The target is the putative HTH-type transcriptional regulator YqaF from Bacillales.

Target sequence: MKNHWLVMQRNNKEYTQAQVARLSGIERSYYTKIENGTMPSVKVAQRIAKVLNFDWTLFFVENRDKTSRKQKRPFE

Starting minibinder: SEEVEEEVENLIELLEVLEEEADEKGFSEGEQQTLRDIYRNARRYLRENPEGFFDSPDWEELKRLARKFAAAQ

In silico complex, binder last:
């Protein structure tokens, strides 16, 4: 699963993954996981959003329900 | 499962930020109480069934309130 919206935000600024990670103060491998669908902490989301100039809440509301996330079982 | 638990933990942090700033963003008292209710329920889901939060009406309402928060510039 990929966060295509995030990839587009980075490409609009013409940054590499390494550049965004460096400017956000996080490991490159962690940034790559975030682009591939890992939900960041609020602090990391805010750092990335500041670097790329978008609203950090997008990390938490964008396309989460439309993923192929598997249903295990509901709370009973 | 560990990833889902971390996701719910991050959403609980989101709820804390939303509640802290809700008054400044123009959220009504009812909306602020809804945030508190979602927070309590999210913590219960984290303890008992983290994946269940994402199938709940609390998750849908959290998304709505977060979008409203983002729009309140």
């Amino acid at each position: 699963m990929k966060n295509h919206w995030l990839v587009m935000q980075r490409n609009n600024k013409e940054y590499t993954q390494a550049q965004v990670a460096r400017l956000s103060g996080i490991e490159r491998s962690y940034y790559t996981k975030i682009e591939n669908g890992t939900m960041p902490s609020v602090k990391v989301a805010q750092r990335i959003a500041k670097v790329l100039n978008f609203d950090w809440t997008l990390f938490f509301v964008e396309n989460r329900d439309k993923t192929s996330r598997k249903q295990k079982r509901p709370f009973e | 499962s560990e990833e889902v638990e971390e996701e719910v933990e991050n959403l609980i942090e989101l709820l804390e930020v939303l509640e802290e700033e809700a008054d400044e963003k123009g959220f009504s008292e009812g909306e602020q109480q809804t945030l508190r209710d979602i927070y309590r329920n999210a913590r219960r889901y984290l303890r008992e069934n983290p994946e269940g939060f994402f199938d709940s009406p609390d998750w849908e309402e959290l998304k709505r309130l977060a979008r409203k928060f983002a729009a309140a510039q």

All structures and outcomes here are computed predictions about the interface, not measurements.

## Candidate 1

Ala70→Leu, in the binder's helix 4, ranks far worse than the starting design, which remains the baseline. The alanine just grazes target Asp55 and Thr57, and with leucine the binder cannot be placed reliably. There may be little room for a larger side chain in this pose.

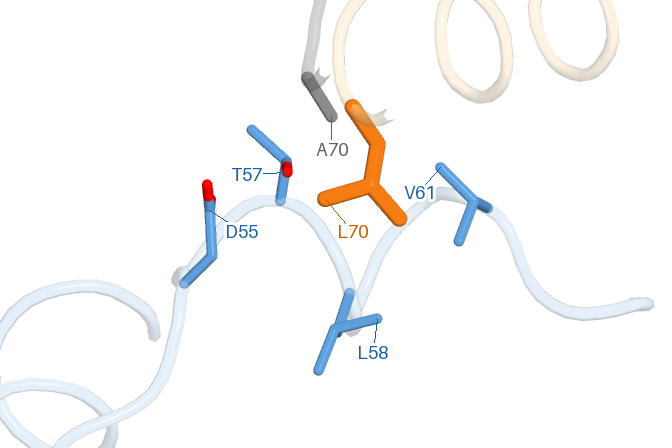
Ala70→Leu beside target Asp55, Thr57 and Leu58, with the old side chain gray, the new one orange and target residues blue. Dashes in these pictures mark polar contacts in a single prediction; the discussion ignores those that don't recur across predictions.

## Candidate 2

The neighboring substitution Phe69→Trp is predicted to be harmful and is dropped. Phenylalanine lightly contacts target Trp56 and Thr57. The larger indole offers more surface to bury, but on its own it leaves the binding mode uncertain.

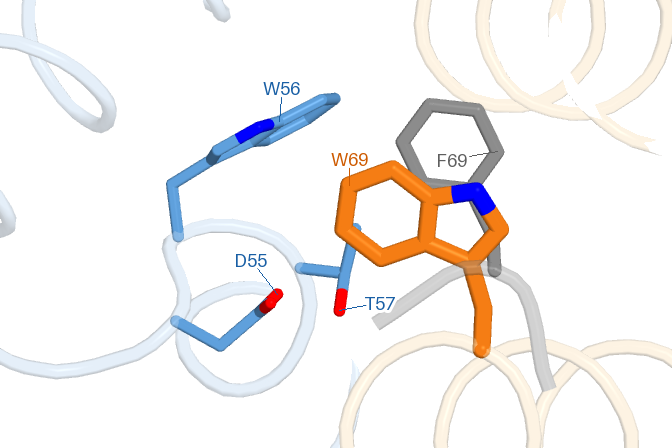
Phe69→Trp near target Asp55, Trp56 and Thr57.

## Candidate 3

Lys63→Gln, also in helix 4, ranks worse and is not kept. The side chain trades a glancing contact with target Val61 for equally faint ones with Arg64 and Asp65. The cost may lie elsewhere: binder Glu7 leaves target Met39, and binder Arg67 loses its hydrogen bond to the Val61 backbone.

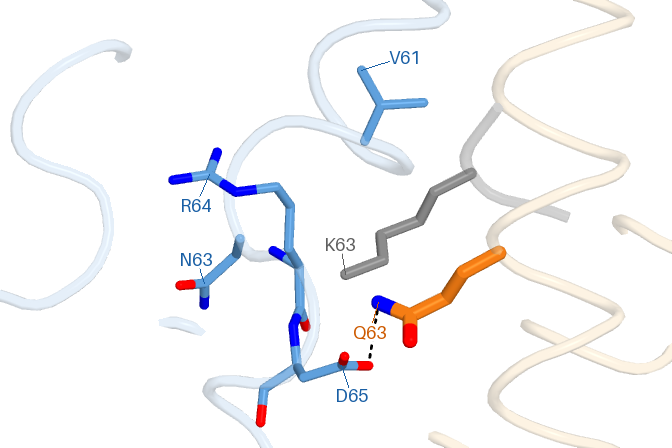
Lys63→Gln with target Val61, Arg64 and Asp65.

## Candidate 4

Asn10→His/Phe69→Trp ranks better and becomes the baseline. In helix 1, asparagine already hydrogen-bonds to the backbone of target Met39 and Pro40. Histidine extends that bonding to Ser41 and lies against the whole stretch, while binder Trp69 now rests on target Trp56 and Thr57. Since tryptophan alone ranks worse, histidine probably supplies the gain or lets the indole settle.

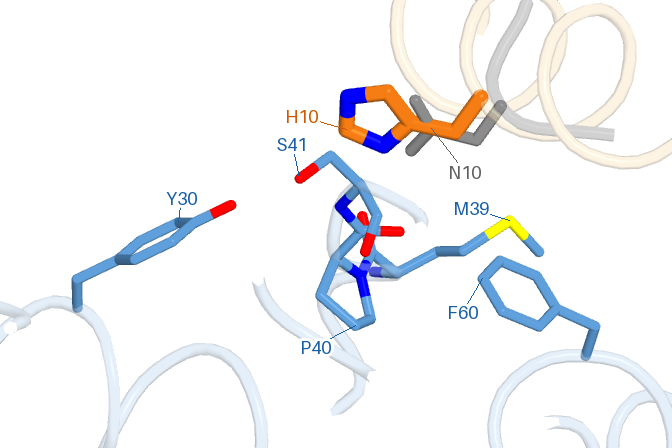
Asn10→His beside target Met39, Pro40 and Ser41.

## Candidate 5

With Glu3→Tyr/Leu14→Tyr, both in helix 1, predicted affinity is far lower, so the baseline stands. Binder Glu3 only brushes target Thr38, whereas Leu14 sits against target Trp56 and Phe60. No convincing complex emerges. A bulky, polar-tipped ring may fit that aromatic patch poorly, though neither substitution is tested alone.

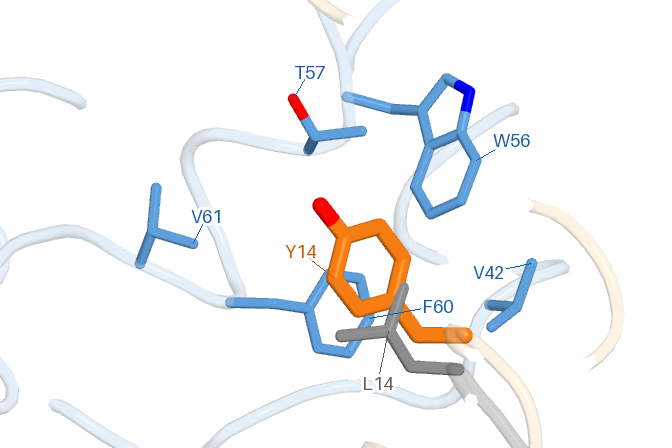
Leu14→Tyr with target Val42, Trp56 and Phe60.

## Candidate 6

Phe54→Tyr/Trp59→Lys/Glu60→Leu/Lys63→Gln is predicted to be harmless but brings no gain, and is not adopted. The pose shifts, and the binder loses Trp59's packing on target Arg64 and Lys63's salt bridge to target Asp65. Removing binder Glu60, a like charge near Asp65, may compensate. Position 54 has no stable contact either way.

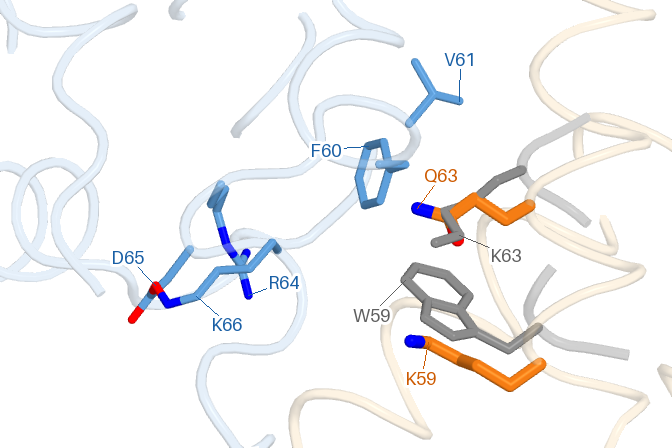
Lys63→Gln/Trp59→Lys near target Val61, Arg64 and Asp65.

## Candidate 7

The predicted effect of His10→Asn/Asp55→Glu is strongly negative, and the baseline holds. Binder position 55, in helix 3, makes no lasting contact with either side chain. Asparagine gives up the bond to target Ser41 and the packing against Met39 and Pro40. That seems the likelier cause, as it recreates candidate 2's pairing of Asn10 with Trp69.

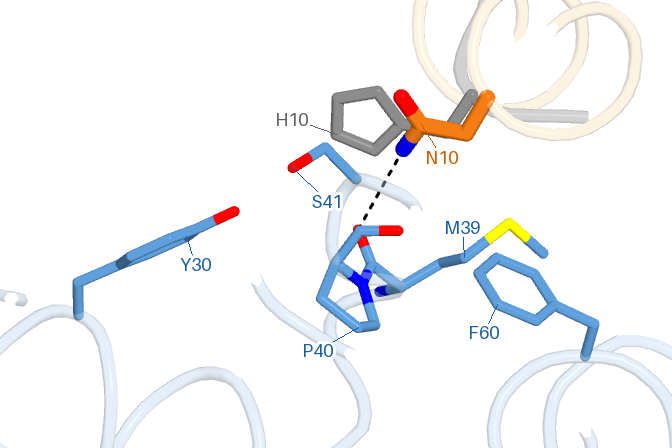
His10→Asn beside target Met39, Pro40 and Ser41.

## Candidate 8

Glu7→Asn/Glu13→Arg/Leu14→Val/Ala70→Pro ranks far worse and is discarded, with no dependable pose. In the baseline, binder Glu7 lies on target Met39 and forms a salt bridge with Arg64, which neutral asparagine cannot do. Valine shortens the reach toward target Trp56 and Phe60, and proline could distort helix 4 beside target Thr57. Any of these might contribute.

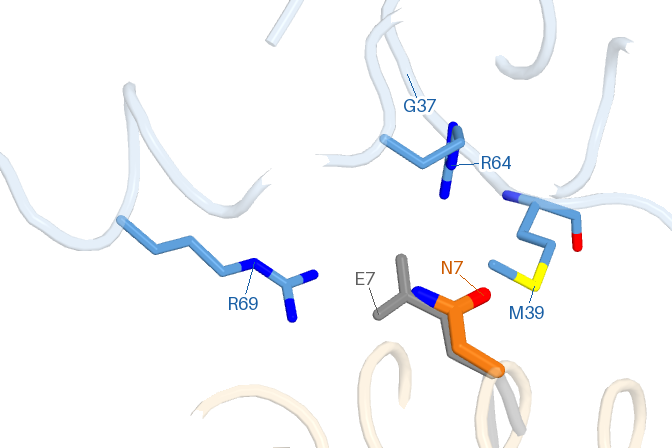
Glu7→Asn, laid onto the earlier design's pose, near target Met39 and Arg64.

## Candidate 9

Phe54→Met/Arg67→Gln is predicted to be very harmful and is left behind. Glutamine still touches target Val61 but loses the longer arginine's hydrogen bond to its backbone. Binder position 54 has no persistent target contact before or after, although replacing its ring could disturb the binder's own packing.

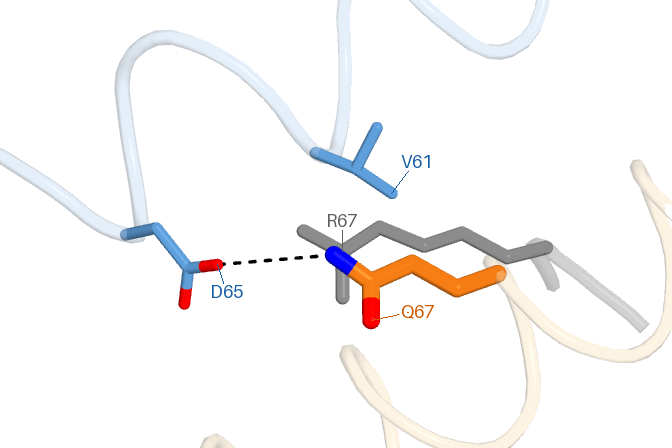
Arg67→Gln with target Val61 and Asp65.

## Candidate 10

Trp59→Tyr, in helix 4, is predicted to be helpful and gives the new baseline. Tryptophan leans on target Arg64, while tyrosine only skims Phe60, Arg64 and Asp65. A smaller, more polar ring may suit this charged loop, but the contacts do not explain the gain.

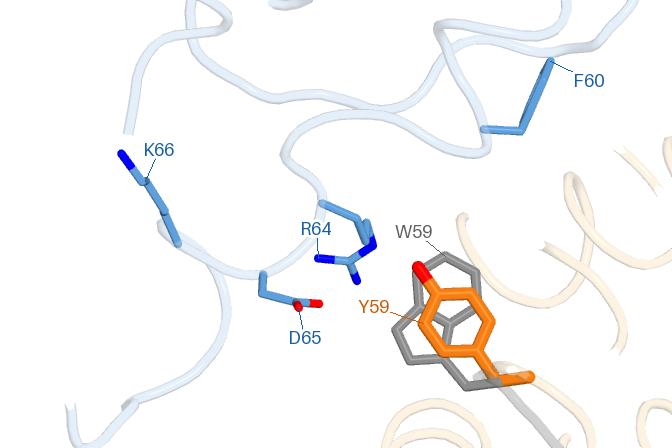
Trp59→Tyr near target Phe60, Arg64 and Asp65.

## Candidate 11

For His10→Ser/Val17→Lys, predicted affinity is much lower, and the baseline is unchanged. The binder finds no well-defined position. Serine is probably too small to cover target Met39 through Ser41 as histidine does, and lysine brings a charge where valine makes a nonpolar contact with target Trp56.

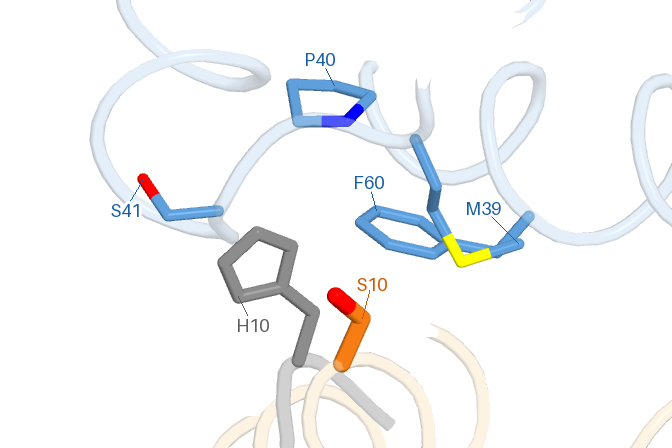
His10→Ser beside target Met39, Pro40 and Ser41.

## Candidate 12

Leu11→Lys/Glu51→Met/Tyr59→Asn/Ala70→Leu ranks far worse and is rejected. In a shifted pose, binder Lys11 and Asn59 make polar contacts with target Asp65, Met51 reaches target Lys66 and Thr67, and position 70 moves from target Thr57 to Asp55 and Leu58. These additions apparently fail to offset the losses, which include binder Leu11 on target Phe60 and binder Lys63 on target Val61.

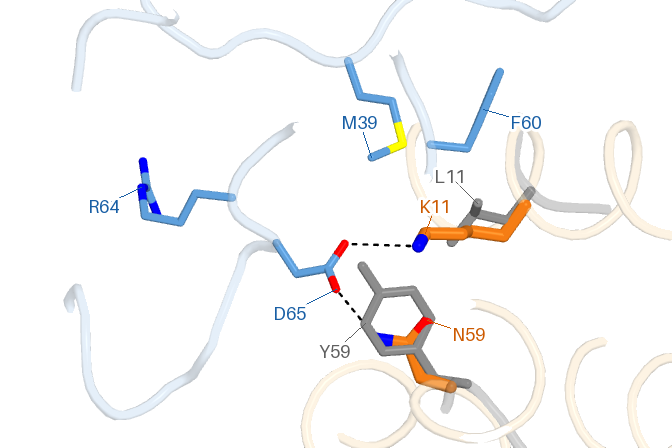
Leu11→Lys/Tyr59→Asn with target Met39, Phe60 and Asp65.

## Candidate 13

His10→Asn/Glu13→Asp/Lys63→Arg/Arg67→Glu has a strongly negative predicted effect and goes no further. The modelled complex is too uncertain to read. Chemically, glutamate cannot donate arginine's hydrogen bond to the target Val61 backbone, and asparagine offers less surface to the target's Met39 loop, so both binder helices may lose their hold.

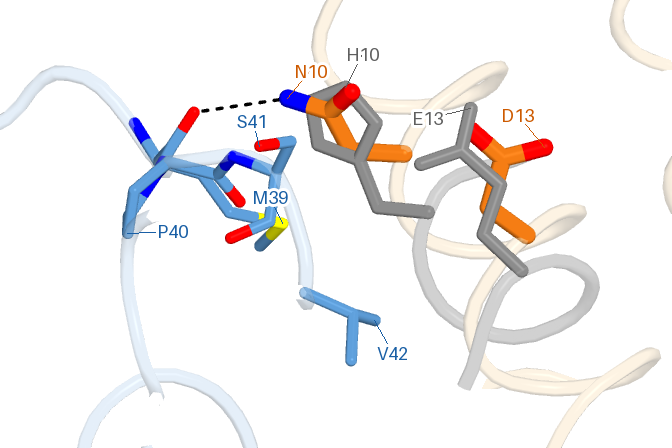
His10→Asn/Glu13→Asp along target Met39, Pro40, Ser41 and Val42.

## Candidate 14

His10→Asn/Trp69→Phe ranks about the same, so the baseline keeps His10 and Trp69. The bond to target Ser41 disappears, and packing on target Trp56 and Thr57 loosens. The contacts do not explain why undoing candidate 4 costs so little with Tyr59 present. Asn10 may be better tolerated alongside Phe69 than Trp69.

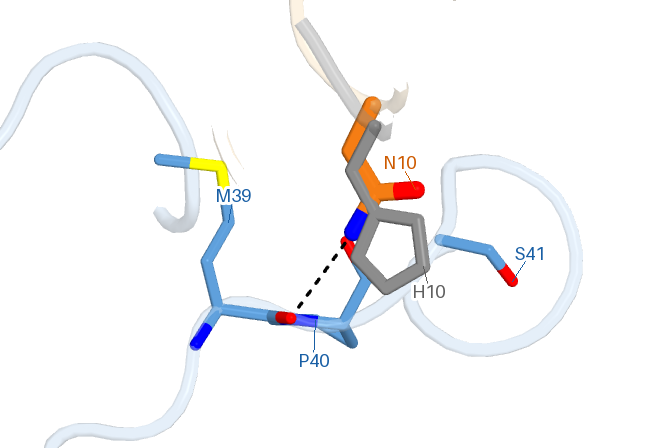
His10→Asn with target Met39, Pro40 and Ser41.

## Candidate 15

With Glu6→Thr/Glu51→Ala/Lys63→Gln/Ala66→Leu, predicted affinity is higher, and all four substitutions enter the baseline. Binder Leu66 covers target Phe60 and Val61, where alanine scarcely reached Val61. The pose shifts, with binder Gln63 hydrogen-bonding to the backbone of target Phe60 and Glu62, and binder Tyr59 bonding to Glu62 too. Binder Glu7 loses its salt bridge, and positions 6 and 51 make no consistent contact.

Gln63 alone ranks worse in candidate 3, so its new bonds probably depend on its neighbors, though no single substitution can take the credit.

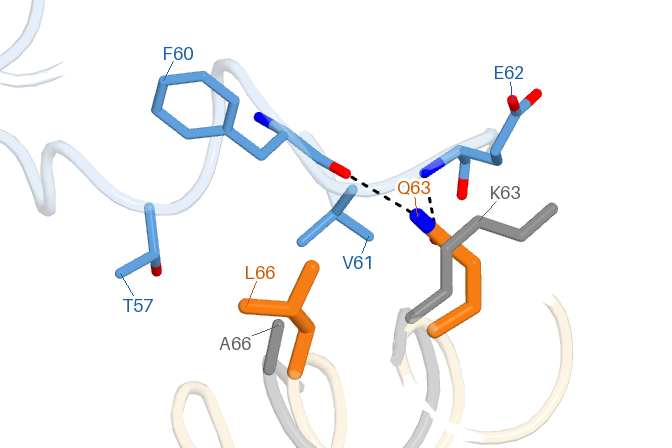
Lys63→Gln/Ala66→Leu, with the old binder laid onto the new pose, near target Phe60, Val61 and Glu62.

## Candidate 16

Glu7→Gln/Glu13→Asp/Gln63→Met/Leu66→Phe ranks far worse and is set aside. Phenylalanine adds contact with target Thr57, but methionine cannot make glutamine's backbone bonds, and the shorter Asp13 loses the bond to the target Val42 backbone. Binder Gln7 also loosens from target Met39. Extra nonpolar contact seems a poor exchange for these interactions.

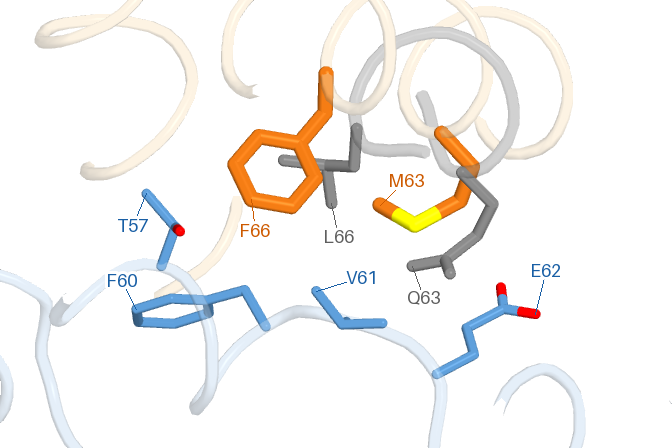
Leu66→Phe/Gln63→Met with target Thr57, Phe60, Val61 and Glu62.

## Candidate 17

His10→Asn/Gln63→Met/Leu66→Met/Arg67→Lys is predicted to be very harmful, leaving the baseline in place. Backbone bonds to target Ser41, Phe60 and Glu62 vanish, and binder Met66 contacts target Thr57 instead of Phe60. Lys67 lies against target Glu62 and avoids arginine's closeness to target Arg64, but this apparently does not compensate.

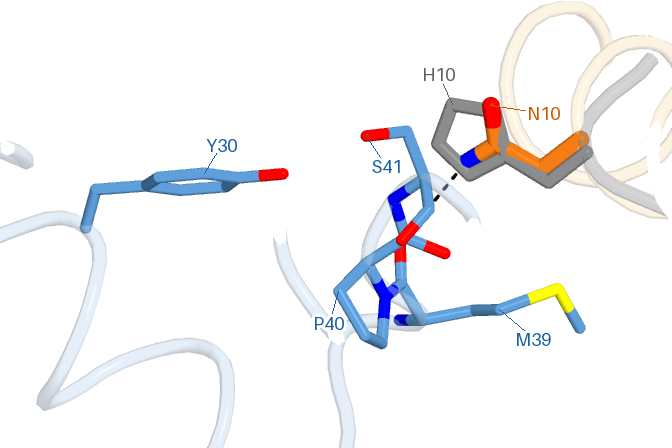
His10→Asn near target Tyr30, Met39, Pro40 and Ser41.

## The resulting design

Candidate 15 is the best overall, ranking far better than the start with a confidently predicted interface. It carries Glu6→Thr/Asn10→His/Glu51→Ala/Trp59→Tyr/Lys63→Gln/Ala66→Leu/Phe69→Trp.

Final sequence: SEEVETEVEHLIELLEVLEEEADEKGFSEGEQQTLRDIYRNARRYLRENPAGFFDSPDYEELQRLLRKWAAAQ

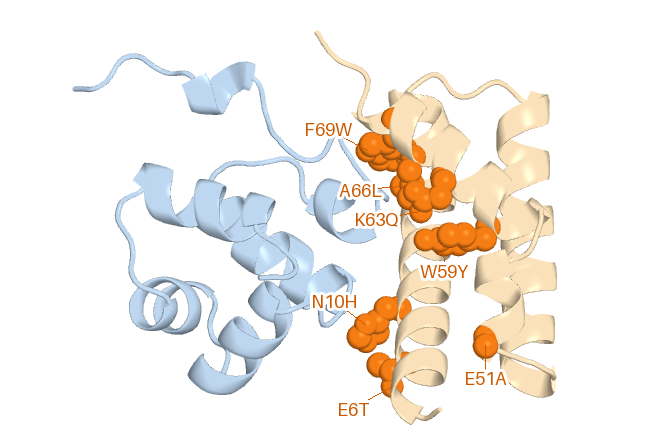
The final complex, with the target pale blue, the binder pale orange and side chains that differ from the start as orange spheres.

## What this target wants

The predictions favor nonpolar packing flanked by hydrogen bonds to the target's backbone. In binder helix 1, that means aliphatic Leu14 and Val17 on target Trp56, with Leu14 also reaching Phe60, and Glu7 and Leu11 against target Met39. Binder His10 and the long Glu13 engage the backbone from target Met39 to Val42.

In helix 4, they favor Leu66 on target Phe60 and Val61, together with a hydrogen-bonding Gln63 and Tyr59 toward target Glu62. Binder Trp69 on target Thr57 fares well only alongside His10, and position 70 is best left small.

Designs rank poorly when they put lysine at binder positions 11 or 17, resize Leu14, replace Arg67 or swap Gln63 for methionine, although that evidence comes from combined substitutions. Above all, the predictions discourage giving up backbone bonds or central packing for new contacts at the edges.